Q: What chemical problem does this site on a Bacteroidota thioesterase pose for a nanobody?

A: It combines a strand edge with helices bearing both acidic and hydrophobic side chains. A binder has to cover greasy surface while leaving charges and backbone groups with partners or water. All structures and binding effects here are computed, and only experiments could confirm them.

Q: The target sequence is: MKEFTSNITVQPEHIDYLQHVNNIQYVSWVQDIAIAHWEDAVTPTINKNYFWVLLEHHITYKKPGFLNDVIEVKTYIKENSGVTSKRIVEFYNKKTQTLLASSITTWCLFNQITKKPNRITPEIMNCFK

The starting nanobody, numbered sequentially along its chain, is: QVQLQESGGGLVQAGGSLRLSCTYSGQISSIIQLGWFRQAPGKERETVATIGRTLDRTQYADAVKGRFTISRDNAKDTVYLEMNSLKPEDTAVYYCASRIRYGPPGYFDNWGQGTQVTVSS

The predicted pose of the binder on its target:
């Protein structure tokens, strides 16, 4: 599965009173990069016809992030199973290559018209190869 | 909830440059993307450039690649569009817009009032 990468520069709004990136902020970033990866990979027609619902989010925090760090965020689809997809997201300090946090999310694909779960089609799977 | 205000438009000769600014306020933490759009008389509004508020990602319309640069200054809650090598066909009202995390896919839900850019030949 093709890896998608983007950078985040840590801003003051991301920092809690302990001078570290707030743990909830990583949760928001997981959604941000998942949206970005999906929109980069699929056509506007596919994006219009389907939507994803998050079912499960498991996140592990390993090392703190600090103000002005550049975080390299890497994501890929680990596996697809019927209507569900498992996504890996990893957060690295770009300078030191230290893993800061990692997550696994499970998403269900829905049809925009029927509003019901939809099997992940070969067309969609091929966008992520 | 999110308010946007553009500035920096004006009249410029072909080949010239302008820098547009857009200051945003309100529920800023929900913004995932900012963008510049334009609408010429009698034409539909089109995307010019977008930038992630959190992710360091930019996208440009083919017509402006290499001539326009979108950037942001998160400390000032401001997004910029630097426009170089301007052409008469760049004449339009330019709009700043934001996209929030919870909105429909690809939908920019907050818009500024627009700023006029006129490029004379």

How do they meet?

A: The binder's CDR2 lies along the target's strand around Asn7. Binder arginines 53, 57, 99 and 101 pair with target Glu13, Asp40, Glu39 and Asp32, respectively.

Q: What do D56E in CDR2 and I100S in CDR3 do together?

A: Predicted affinity is higher, and both carry forward. Binder Glu56 keeps aspartate's backbone hydrogen bond with target Asn7, and also touches Ile8 and hydrogen-bonds to Thr9, including its backbone. Position 100 makes no lasting contact either way. Glutamate's longer reach is a plausible cause, but neither substitution is isolated.

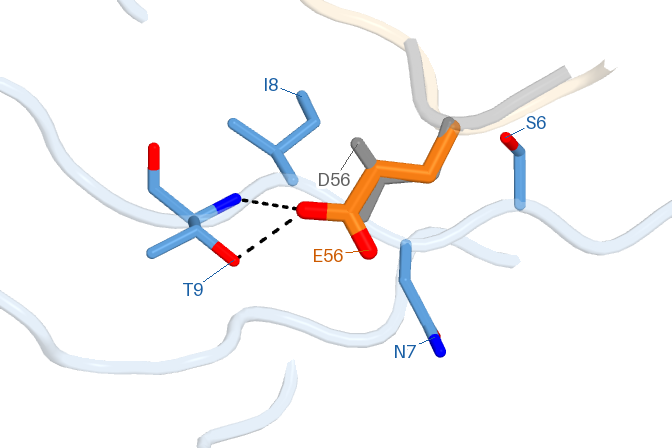
D56E beside target Asn7, Ile8 and Thr9, with the old side chain gray, the new one orange and target residues blue. These views use one predicted model apiece and draw its polar contacts as dashes; a bond that most other predictions lack is treated as absent in the text.

Q: With that as the best design so far, what about R101G in CDR3?

A: Predicted binding is much weaker. The salt bridge to target Asp32 disappears, and glycine puts nothing in its place. It may also loosen the loop.

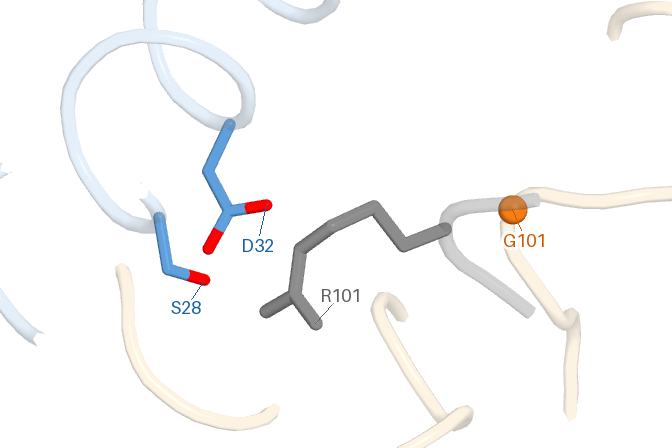
R101G near target Ser28 and Asp32.

Q: And L55P with R57K, both in CDR2?

A: The pair is expected to reduce affinity sharply, and no reliable binding arrangement emerges. Binder Leu55 had rested against target Ile8, Asp32 and Ile33, while Arg57 met Phe4, Ser6 and Asp40. Proline might distort the backbone beside the strand, though either substitution could be responsible.

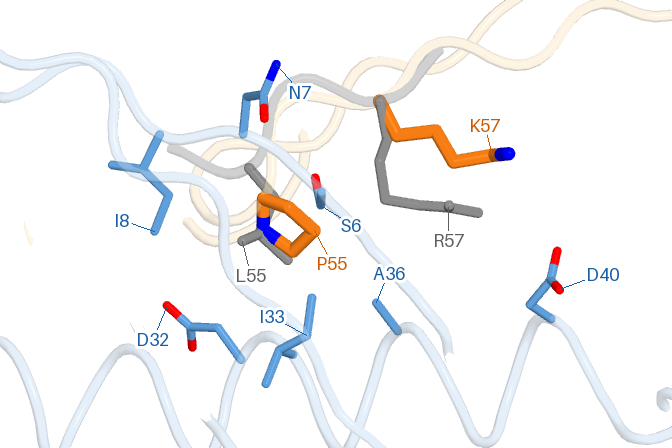
L55P and R57K, laid onto the earlier design's pose, near target Ile8, Asp32 and Asp40.

Q: How does T54S in CDR2 fare?

A: It is predicted to be neutral and is not kept. Binder Thr54 sits against target Ile8 and Trp29, whereas serine only grazes these and their neighbours. The lost methyl group apparently contributes little.

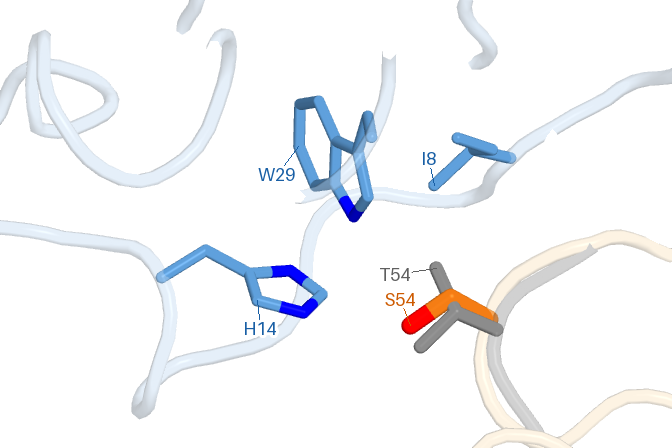
T54S near target Ile8, His14 and Trp29.

Q: What happens with R101V?

A: Predicted affinity is far lower. The binder's valine touches target Gln31 but cannot form the salt bridge to Asp32. A small hydrophobic contact seems a poor replacement.

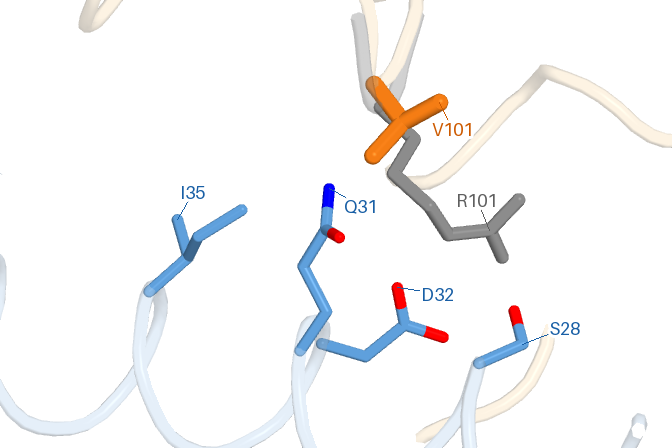
R101V near target Gln31 and Asp32.

Q: What about L55Y together with G106L in CDR3?

A: This design is predicted to be strongly deleterious. Binder Tyr55 keeps leucine's contacts, adds target Ser6 and Val73, and hydrogen-bonds to the Trp29 backbone. However, binder Glu56 loses its packing against target Asn7 and Ile8 and its bond to the Thr9 backbone. Position 106 only brushes target Glu39 and Asn47, before and after. The ring may displace its neighbour, but the two effects cannot be separated.

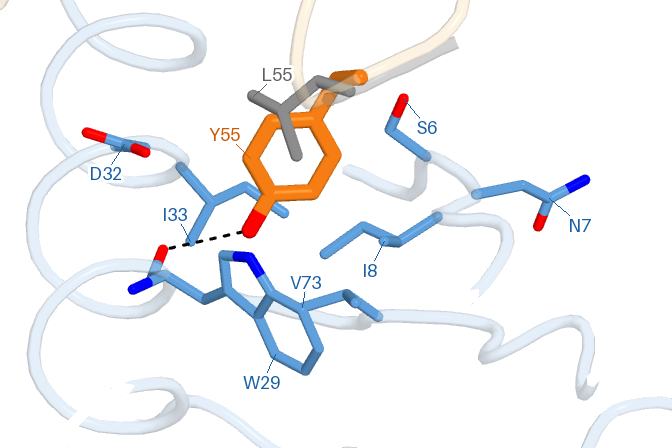
L55Y among target Ser6, Ile8, Trp29, Ile33 and Val73.

Q: What does R57H do?

A: It is expected to reduce affinity. The binder's histidine still touches target Phe4 but loses Ser6 and the Asp40 salt bridge. Being shorter and mostly uncharged, it probably cannot span strand and helix as arginine does.

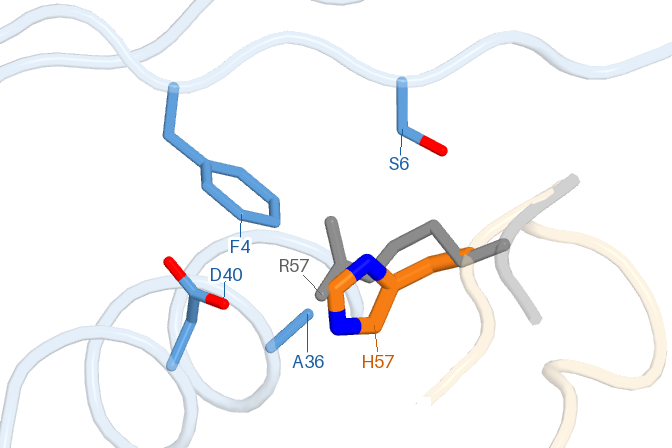
R57H near target Phe4, Ser6 and Asp40.

Q: And G52Y in CDR2?

A: Predicted binding is stronger, making this the best design so far. Glycine had no lasting contact, whereas the tyrosine lies against target Ala36, whose small side chain presumably leaves room for a ring. Binder Ile32 also now meets target Asp32 and Ile35, and binder Arg57 hydrogen-bonds to the target's Thr5 backbone, suggesting a closer overall fit.

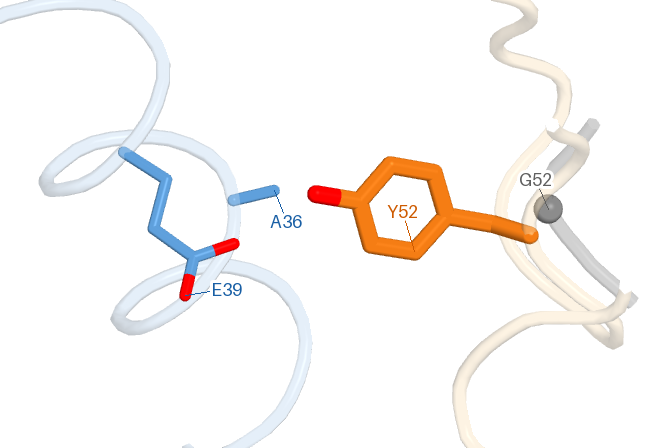
G52Y near target Ala36 and Glu39.

Q: With Tyr52 in place, what does T54S do?

A: Predicted affinity is about the same. The binder's serine again trades packing against target Ile8 and Trp29 for glancing contact. Threonine stays.

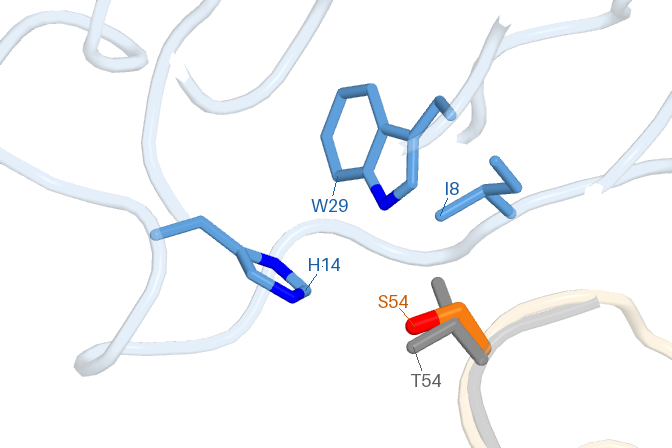
T54S beside target Ile8, His14 and Trp29.

Q: And T54I?

A: This too is predicted to be neutral. The binder's isoleucine keeps target Ile8 and Trp29 and adds His14, without evident benefit, so it is not adopted. The position seems tolerant of modest changes in size and polarity.

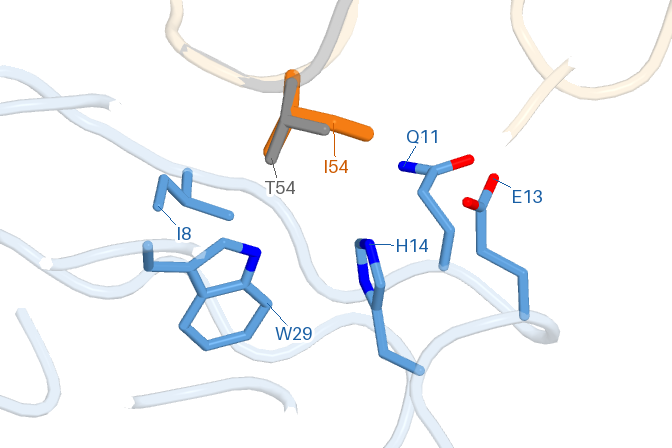
T54I near target Ile8, His14 and Trp29.

Q: What comes of G106K?

A: Predicted binding is essentially unchanged, and glycine stays. The binder's lysine leans against target Glu39, which glycine only skimmed, but forms no salt bridge. Nearby opposite charges do not necessarily pair.

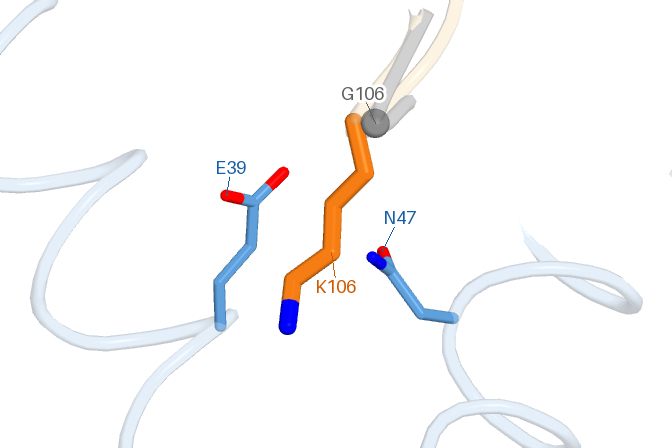
G106K near target Glu39 and Asn47.

Q: How about I32V in the binder's CDR1?

A: Predicted affinity is lower. Isoleucine reaches target Asp32 and Ile35, while valine, one carbon smaller, loses Ile35 and scarcely meets Asp32. Reach across to the helix appears to matter.

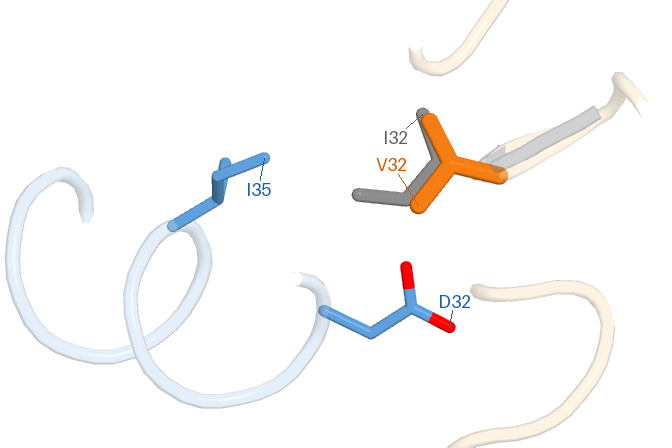
I32V near target Asp32 and Ile35.

Q: What about R99K and R101V together in CDR3?

A: They are predicted to be deleterious. Binder Lys99 preserves the salt bridge to target Glu39, but Val101 gives up the one to Asp32 and only brushes Gln31. Binder Ile32 also loses its helix contacts. The earlier R101V design makes valine the likelier cause, without clearing lysine.

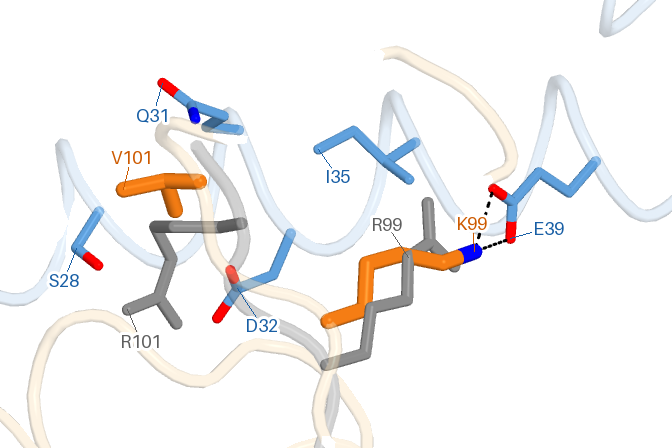
R99K and R101V near target Gln31, Asp32 and Glu39.

Q: And I32F with R101E?

A: Predicted affinity holds about level, and neither is kept. Binder Phe32 retains the contacts with target Asp32 and Ile35, while Glu101 replaces a salt bridge with a like charge near Asp32. Binder Leu55 and Glu56 gain contacts with target Ser6. These or the larger ring might offset the expected repulsion, but the contacts don't settle it. Arg101 is therefore not required in every setting.

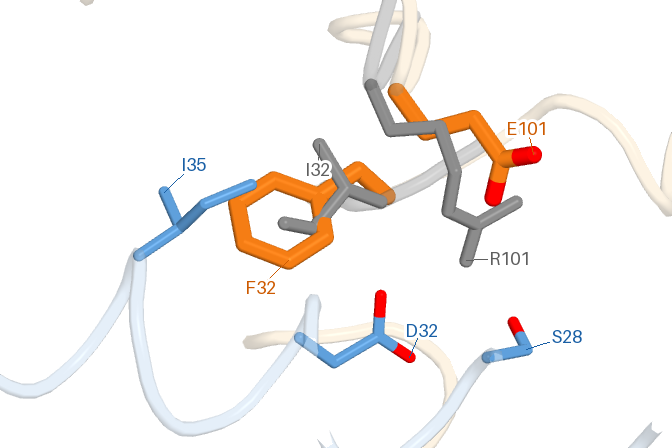
I32F and R101E near target Asp32 and Ile35.

Q: What does E56T do?

A: Predicted binding is weaker. The binder's threonine keeps the backbone pairing with target Asn7 and adds hydrogen bonds at Ser6 and Asn7, but no longer reaches Ile8 or Thr9. Binder Arg57 also loses its bond to target Thr5. This supports the idea that glutamate's length is useful.

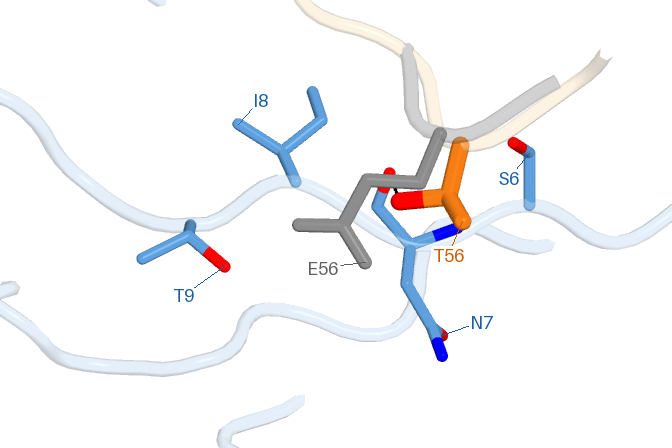
E56T along target Ser6, Asn7, Ile8 and Thr9.

Q: How does R99Y fare?

A: It is expected to reduce affinity. The binder's tyrosine touches and hydrogen-bonds to target Glu39, and binder Gln33 and Tyr52 bond to it too. Yet the salt bridge is gone, as is the contact between binder Ile32 and target Asp32. Neutral donors seem not to make up for the charge.

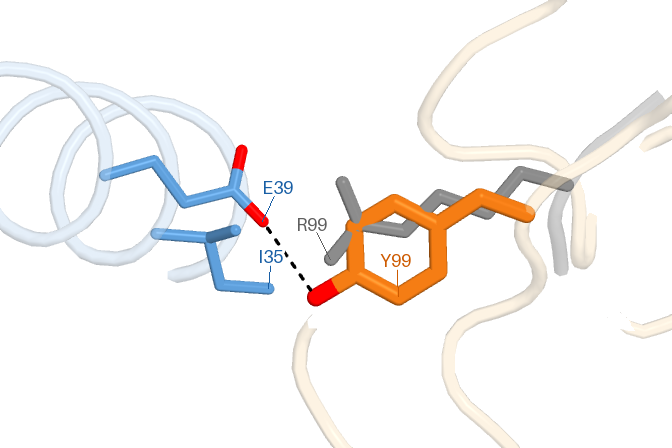
R99Y near target Ile35 and Glu39.

Q: And Y52V with R99K?

A: Predicted affinity is far lower, and the model gives no dependable placement for the binder. The substitutions remove the ring against target Ala36 and alter the partner of Glu39. Lysine could bridge to Glu39 in an earlier design, which points toward valine, but neither is tested alone.

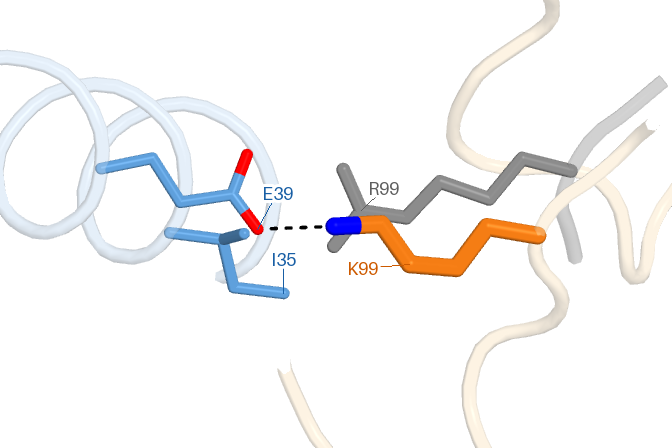
R99K near target Ile35 and Glu39.

Q: Which design is best overall?

A: The one carrying G52Y, D56E and I100S. Its interface is confidently modelled, and its predicted affinity is much higher than that of the start.

Its sequence is: QVQLQESGGGLVQAGGSLRLSCTYSGQISSIIQLGWFRQAPGKERETVATIYRTLERTQYADAVKGRFTISRDNAKDTVYLEMNSLKPEDTAVYYCASRSRYGPPGYFDNWGQGTQVTVSS

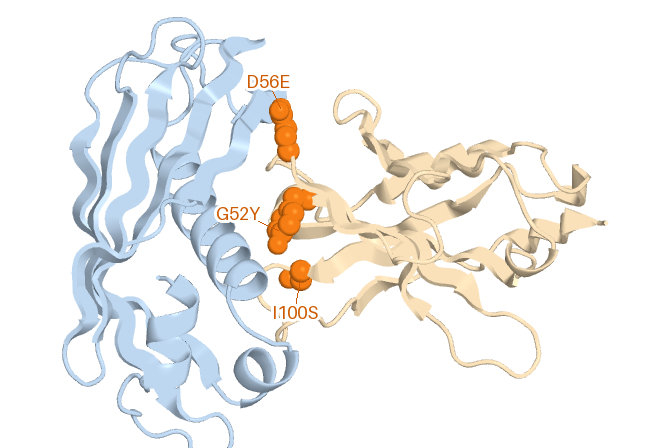
The final complex, with the target pale blue, the binder pale orange and side chains that differ from the start as orange spheres.

Q: What does this target want from a binder?

A: Along the target's strand, the predictions favor backbone pairing with Asn7 and a binder glutamate at 56 that reaches Thr9. Against the helix, they favor binder Tyr52 over target Ala36, and a hydrophobe at binder position 32 large enough to reach target Ile35. Binder Leu55 covers target Ile8, while binder positions 54 and 106 tolerate some variation.

They also favor binder arginines at 57, 99 and 101, facing target Asp40, Glu39 and Asp32, although the need at 101 appears to depend on context. Binder Arg53 pairs with target Glu13 but is never varied. The predictions argue against trading these salt bridges for uncharged contacts, shortening binder residues 32 or 56, and, less certainly, shrinking residue 52 or putting proline or tyrosine at 55.